Client: The target is a CDI immunity protein domain-containing protein from Coriobacteriia, possibly just one domain of it.

Target sequence: MKKMQIVLDEEKVLREGMHDLDKMQALIDEILVDEGKLVKGENGFYYPNDYEDGFVAFMSSALILSDYDWFLDNVDTWLWYNSDDYPEDACVEDAKEFFLRNRRKTA

Starting nanobody, numbered sequentially: QVQLQESGGGLVQAGGSLRLSCAASGNSRSLRVMGWYRQAPGKEREFVAAINRNLFTFYADSVKGRFTISRDNAKNTVYLQMNSLKPEDTAVYYCASDLFSYWGQGTQVTVSS

Predicted structure:
């Protein structure tokens, strides 16, 4: 089953004082839950809804979030469990590592 | 409200190429993700490719290496360059934006053997 984990670096956000932690989490949830119709679980996990496997919602949400500097600068854990693409139980991609390596600053 | 309009479909021989375009109009100043889906007769709609504003791309495995998605942010237009076309690529191709919020009407692509 596909799932995604997103955990912000709360200590960094609070220490630097540049962003509102609750507002950041609300924006993430707006994208993944309100727009993407994913189901939020514990420990920063998001799961597919009962009717869809979630691939497009996870992929589109990741592409949206990767455009925001506030997100890339402050995400601690960002993992995409895409097991439906393989016969094995776990295919884990480090989305933080992927997007940071290919990062372009927007104008 | 956003309107998406596809163009560039048609009939092509196997091995050939086509370039699809999708122009967004209306209140579309900041579409975050644009992409392509396709539906063959009797089959479910399937994901083809997507691209964000920073030009990161994702492709379905069936089209990797043959199709290229690109985007002109100033024109709010997304393109799909389809090379090495196969009969199994025959479908109606739909442009879509964001998390399924907006869809085009589709453009027919037919690949003859």
């Amino acid at each position: 089953m596909k799932k995604m984990q997103i955990v912000l670096d709360e200590e960094k956000v609070l220490r630097e004082g540049m962003h509102d932690l609750d507002k950041m989490q609300a924006l993430i949830d707006e994208i993944l839950v309100d727009e993407g119709k994913l189901v939020k679980g514990e420990n920063g996990f998001y799961y597919p809804n009962d009717y869809e496997d979630g691939f497009v919602a996870f992929m589109s949400s990741a592409l949206i979030l990767s455009d925001y500097d506030w997100f890339l600068d402050n995400v601690d854990t960002w993992l995409w469990y895409n097991s439906d693409d393989y016969p094995e139980d776990a295919c884990v991609e480090d989305a933080k590592e992927f997007f940071l390596r290919n990062r372009r600053k927007t104008a | 409200q956003v309107q998406l309009q596809e163009s560039g479909g048609g009939l092509v021989q196997a091995g050939g190429s086509l370039r699809l375009s999708c122009a967004a109009s209306g209140n579309s100043r900041s579409l975050r993700v644009m992409g392509w889906y396709r539906q063959a007769p009797g089959k479910e709609r399937e994901f083809v490719a997507a691209i964000n504003r920073n030009l990161f791309t994702f492709y379905a495995d069936s089209v990797k290496g043959r199709f290229t998605i690109s985007r002109d942010n100033a024109k709010n237009t997304v393109y799909l360059q389809m090379n090495s076309l196969k009969p199994e690529d025959t479908a109606v191709y739909y442009c879509a934006s964001d998390l399924f919020s907006y869809w085009g009407q589709g453009t027919q692509v037919t690949v003859s053997s």

Consultant: All structures and binding effects here are computed by a model, not measured in a laboratory.

Client: What do Asn52Arg, Phe58Lys and Phe100Ala do to the nanobody?

Consultant: They bring a large predicted loss, with no reliable bound structure. In the parent, CDR2's Asn52 hydrogen-bonds to target Ser66, Asp67 and the Leu63 backbone. Phe58 rests against target Met59 and Trp80, and CDR3's Phe100 against target Val56. Any of these substitutions could be responsible.

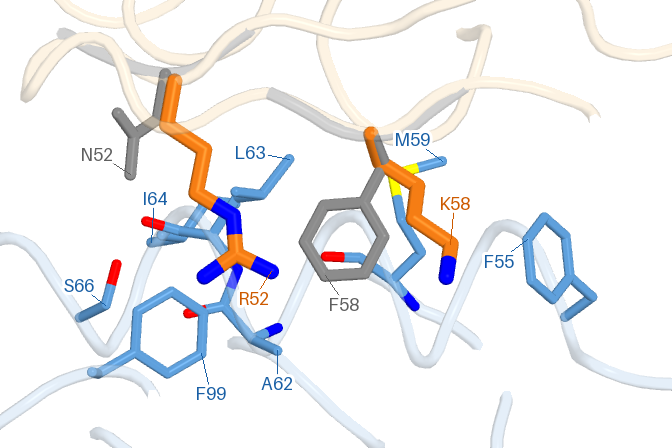
Asn52Arg and Phe58Lys overlaid on the parent's pose near target Met59, Leu63 and Ser66, with old side chains gray, new ones orange and target residues blue. The close-ups each come from a single predicted structure, whose polar contacts are dashed; a bond that most other predictions lack is treated as absent in the text.

Client: And Asn52Lys alone?

Consultant: It is expected to reduce affinity sharply, and placement is again uncertain. A long, flexible lysine probably cannot reproduce the compact amide's hydrogen bonds, even with the target's negative Asp67 nearby.

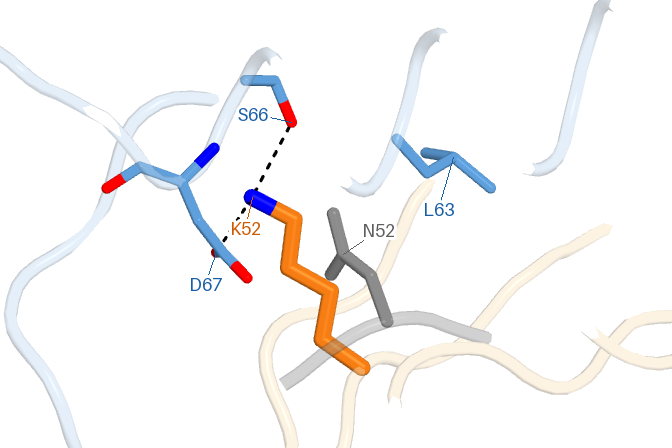
Asn52Lys beside target Leu63, Ser66 and Asp67.

Client: What about Phe56Trp, Phe58Tyr and Asp98Phe?

Consultant: The predicted loss is large, without a dependable pose. The parent's Phe56 lies against target Phe99 and Asn102, while Asp98 only grazes target Ser60. Every replacement adds bulk, so crowding is plausible.

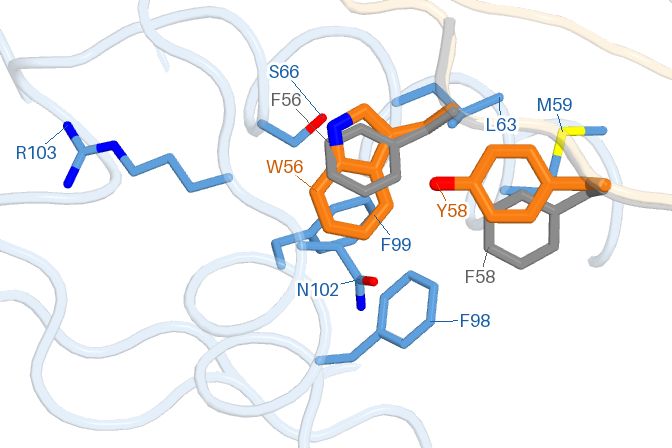
Phe58Tyr and Phe56Trp on the parent's pose near target Met59, Phe99 and Asn102.

Client: Arg32Phe, Asn54Arg and Phe56Leu?

Consultant: These are expected to reduce affinity, and the binding mode is unclear. CDR1's Arg32 forms a salt bridge with target Glu35, which phenylalanine cannot replace, though the other substitutions may matter too.

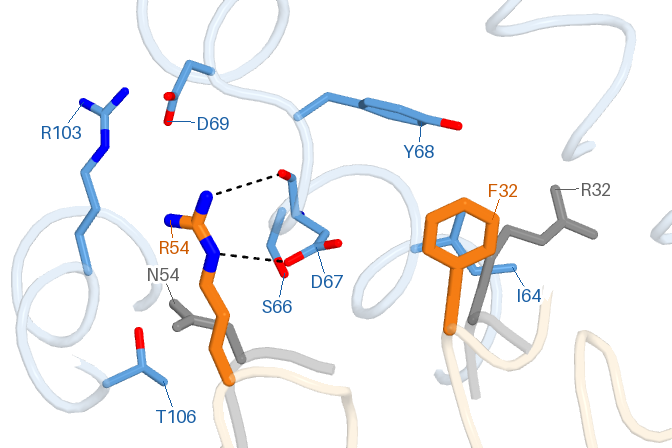
Asn54Arg and Arg32Phe near target Ile64 and Asp67.

Client: Suppose Arg32Phe comes with Ala50Tyr and Arg53Asn?

Consultant: That gives a large predicted loss and no trustworthy pose. Besides removing the salt bridge, it puts a big ring where little Ala50 meets target Met59, possibly overfilling that space.

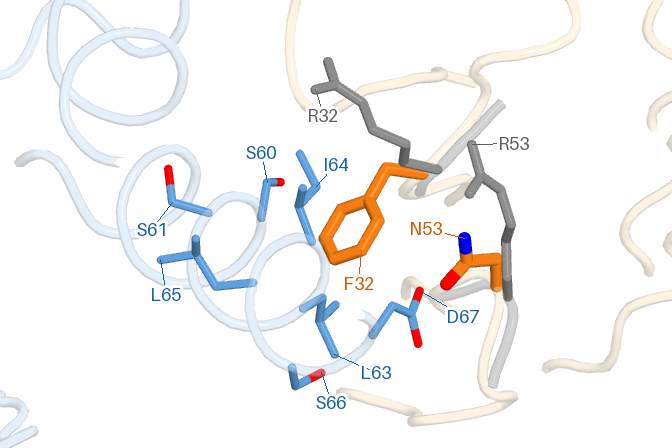
Arg32Phe and Arg53Asn on the parent's pose near target Ile64 and Asp67.

Client: How does Asn54Ser fare?

Consultant: It is expected to enhance affinity and becomes the parent. Position 54 keeps its backbone hydrogen bond to target Asp67 and adds one from the side chain. Serine's short hydroxyl seems well placed for that carboxylate.

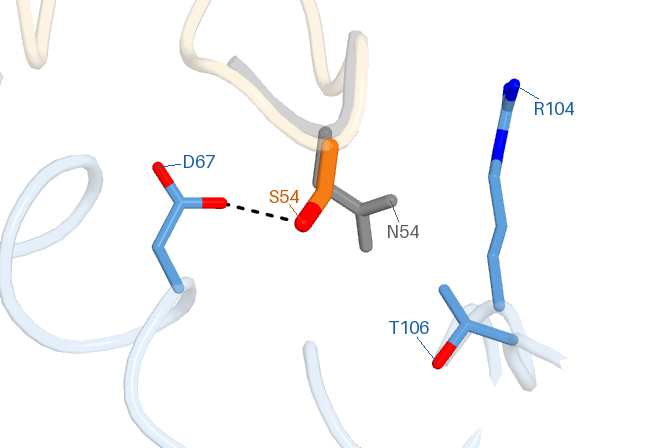
Asn54Ser with target Asp67, Arg104 and Thr106.

Client: Arg32Tyr, Phe56Tyr and Asp98Leu?

Consultant: Predicted affinity drops steeply, and no convincing pose emerges. Leucine removes the like-charge pairing of binder Asp98 with target Glu35, but losing Arg32's salt bridge or adding a hydroxyl at 56 may outweigh that.

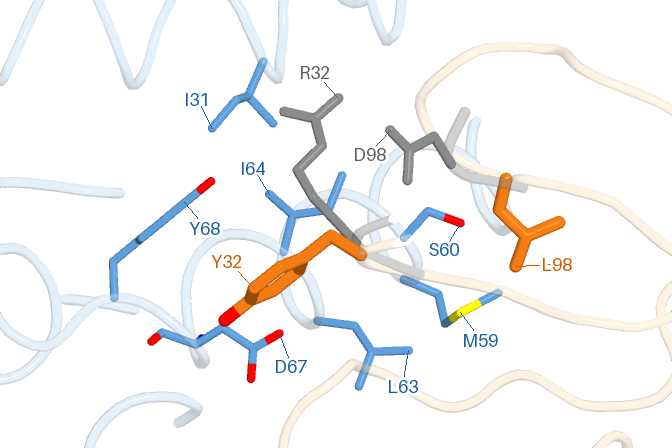
Arg32Tyr and Asp98Leu on the parent's pose near target Ser60 and Ile64.

Client: What of Phe56Ile, Asp98Glu and Leu99Tyr?

Consultant: A predicted gain makes this variant the parent. Tyr99 retains leucine's contacts with target Glu35, Gly36, Ala57 and Ser60, reaches Ile64, and hydrogen-bonds to Ser61, Ser60 and the Ile31 backbone. Binder Glu98 leans on target Ile64 without aspartate's close approach to Glu35, and Ile56 keeps phenylalanine's partners. Their separate contributions are unresolved.

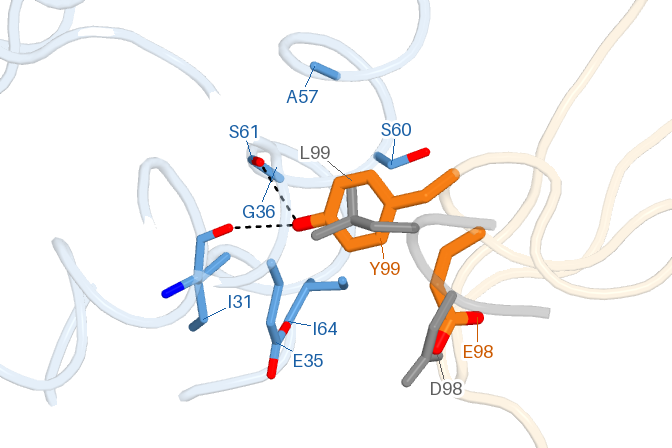
Leu99Tyr and Asp98Glu among target Ile31, Glu35, Ser61 and Ile64.

Client: Arg53Tyr, Ser54Val and Leu55Asn?

Consultant: Expect much lower affinity. Binder positions 52, 53 and 54 all lose their hydrogen bonds to target Asp67, while Asn55 merely brushes target Arg104. Valine lacks serine's hydroxyl, and the lost backbone bonds suggest the loop also sits differently.

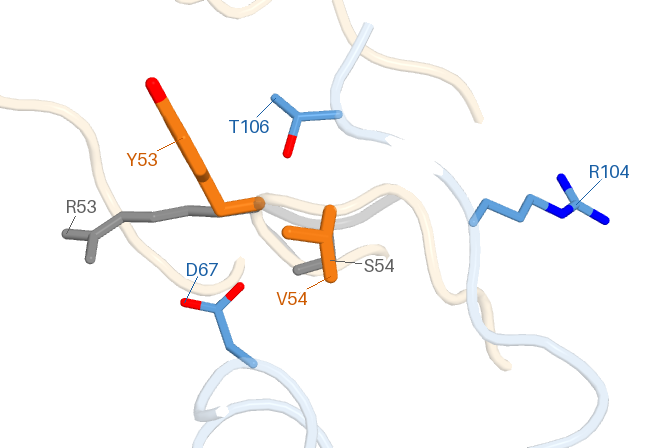
Ser54Val and Arg53Tyr near target Asp67, Arg104 and Thr106.

Client: Arg29Ser, Leu55Gly and Phe100Gly?

Consultant: Together they are expected to enhance affinity, and all carry forward into the parent. The contacts do not explain why. Position 29 has no lasting contact either way, 55 loses a faint touch on target Thr106, and 100 gives up most of its contact with target Val56.

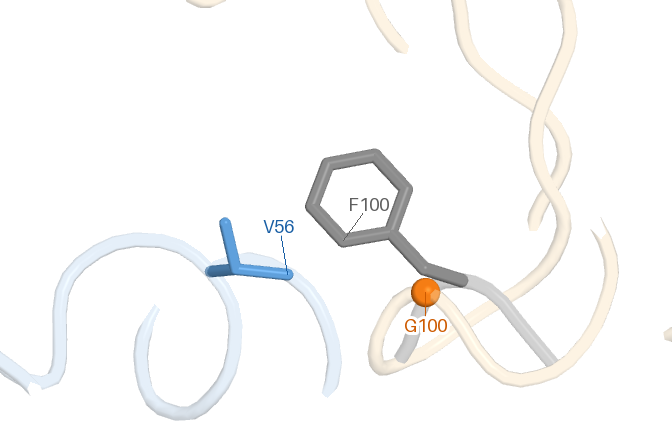
Phe100Gly beside target Val56.

Client: Ile51Trp, Arg53Gly and Gly55Asn?

Consultant: The result is a large predicted loss, with a shifted pose. Asn55 gains backbone hydrogen bonds to target Thr106, but Trp51 and Gly53 make no stable contact, and Asn52 loses its bonds to target Ser66 and Asp67. The new bonds seem a poor trade.

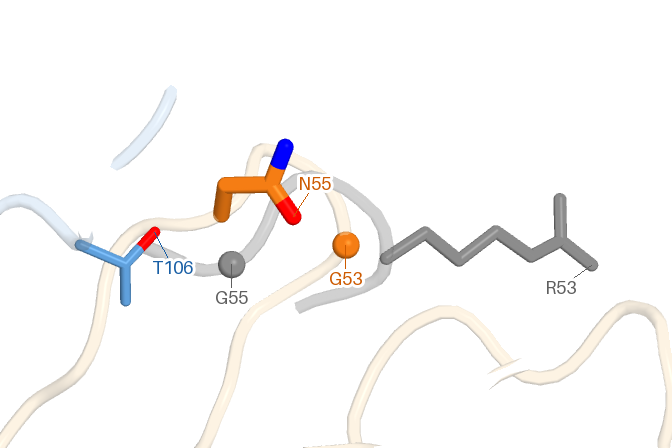
Gly55Asn and Arg53Gly near target Thr106, with the old binder laid onto the new pose.

Client: Asn52Ala, Thr57Tyr and Tyr99Leu?

Consultant: These are expected to reduce affinity greatly. Ala52 still touches target Leu63, and Leu99 keeps much of tyrosine's packing, but both lose their hydrogen bonds. Tyr57 finds no steady partner. Packing alone appears insufficient.

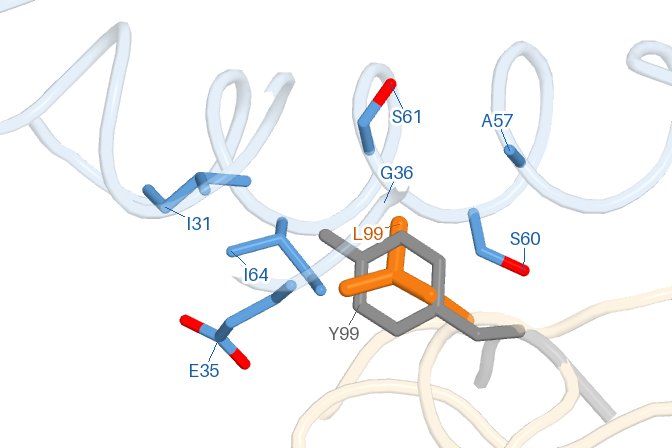
Tyr99Leu among target Ile31, Glu35, Ser60 and Ser61.

Client: Ser30Ile, Met34Leu and Ser101Lys?

Consultant: Predicted affinity is essentially unchanged, so the parent stays. None of these CDR1 and CDR3 positions consistently touches the target, before or after.

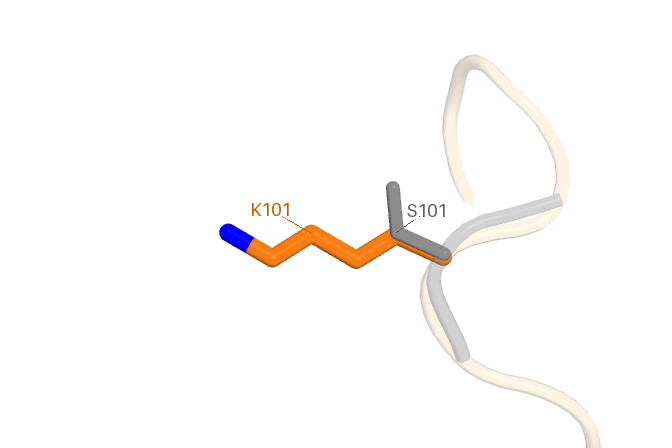
Ser101Lys, with no target residue close enough to draw.

Client: Ser54Gly, Ile56Leu and Tyr99Leu?

Consultant: This is a predicted loss. Leu56 keeps isoleucine's partners, but Gly54 holds target Asp67 only through its backbone, and Leu99 lacks tyrosine's hydrogen bonds. Binder Asn52 also loses its Asp67 bond, and Glu98 now lies near the target's like-charged Glu35. Several causes are possible.

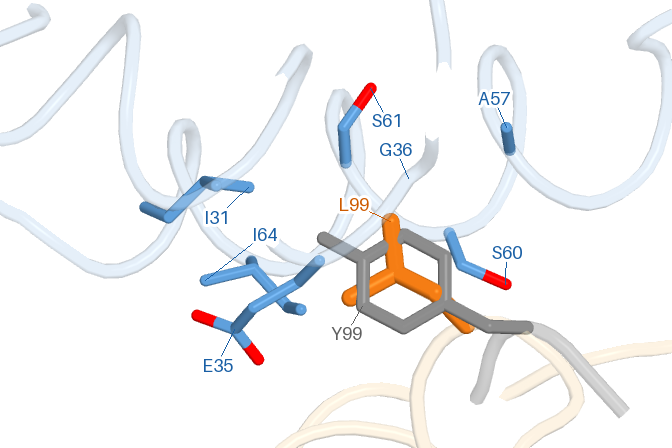
Tyr99Leu with target Ile31, Ser61 and Ile64.

Client: Arg53Lys by itself?

Consultant: It is expected to leave affinity about the same, and Arg53 stays. Both residues bond to target Asp67 through their backbone, which probably explains the tolerance.

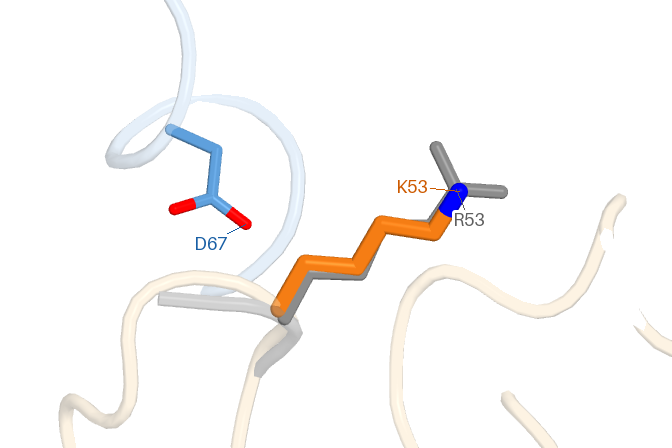
Arg53Lys beside target Asp67.

Client: Ser54Asp, Ile56Leu and Tyr99Arg?

Consultant: A large loss is predicted, with no credible placement. Asp54 could repel target Asp67, and Arg99 would bring charge into the site occupied by tyrosine's ring. Neither explanation is isolated.

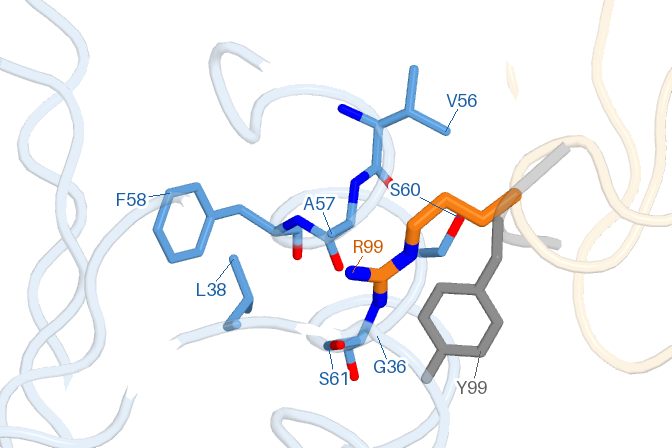
Tyr99Arg on the parent's pose near target Gly36, Ala57 and Ser60.

Client: And Tyr99Thr?

Consultant: It is expected to reduce affinity. Threonine hydrogen-bonds to the target's Glu35 backbone but no longer reaches Ile31, Ala57, Ser61 or Ile64. Binder Ser54 also loses its backbone bond to target Asp67. A hydroxyl apparently needs tyrosine's reach and bulk here.

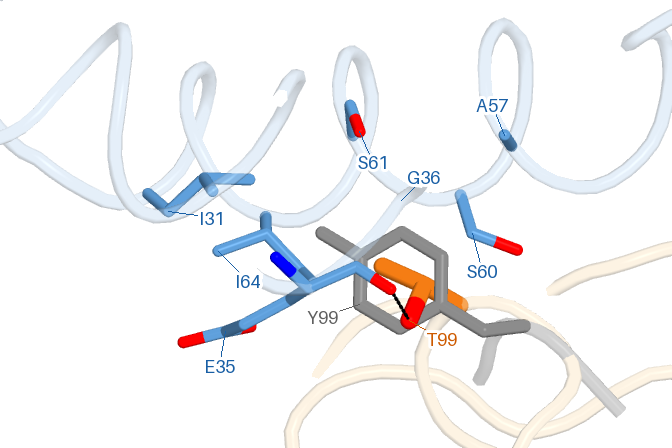
Tyr99Thr among target Ile31, Glu35, Ser60 and Ser61.

Client: Which design comes out best?

Consultant: The parent carrying Arg29Ser, Asn54Ser, Leu55Gly, Phe56Ile, Asp98Glu, Leu99Tyr and Phe100Gly. It has a confidently modelled interface and a large predicted gain over the start.

Its sequence: QVQLQESGGGLVQAGGSLRLSCAASGNSSSLRVMGWYRQAPGKEREFVAAINRSGITFYADSVKGRFTISRDNAKNTVYLQMNSLKPEDTAVYYCASEYGSYWGQGTQVTVSS

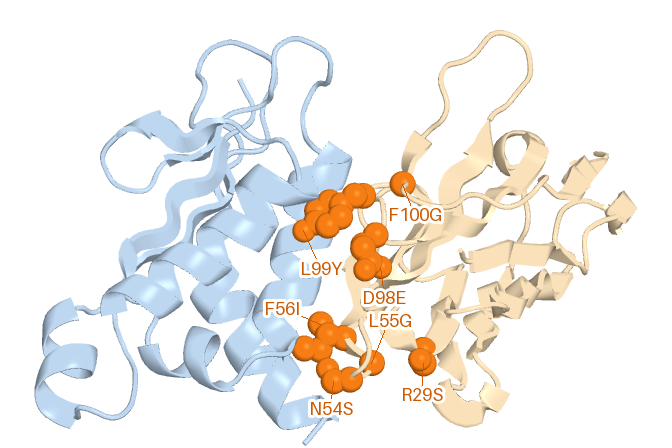
The final complex, with the target pale blue, the binder pale orange and side chains that differ from the start as orange spheres.

Client: So what does this target want from a binder?

Consultant: The predictions favor short polar side chains around its Asp67, namely Asn52 and Ser54, with arginine or lysine at 53 contributing through the backbone. At binder position 99 they favor tyrosine, which combines packing with hydrogen bonds to target Ile31, Ser60 and Ser61.

They also favor keeping Arg32 opposite target Glu35, and Glu98 against target Ile64, although neither is varied alone. The binder's Val33, Tyr37, Phe47, Ala50, Ile56 and Phe58 supply largely nonpolar cover for target Phe55, Val56, Met59, Leu63, Trp80 and Phe99.

The predictions argue against long positive side chains at 52 and threonine at 99. With less certainty, since these come in combinations, they disfavor aromatics at 32, extra bulk at 50 or 56, and anything that removes the hydrogen bonds at 52, 54 or 99.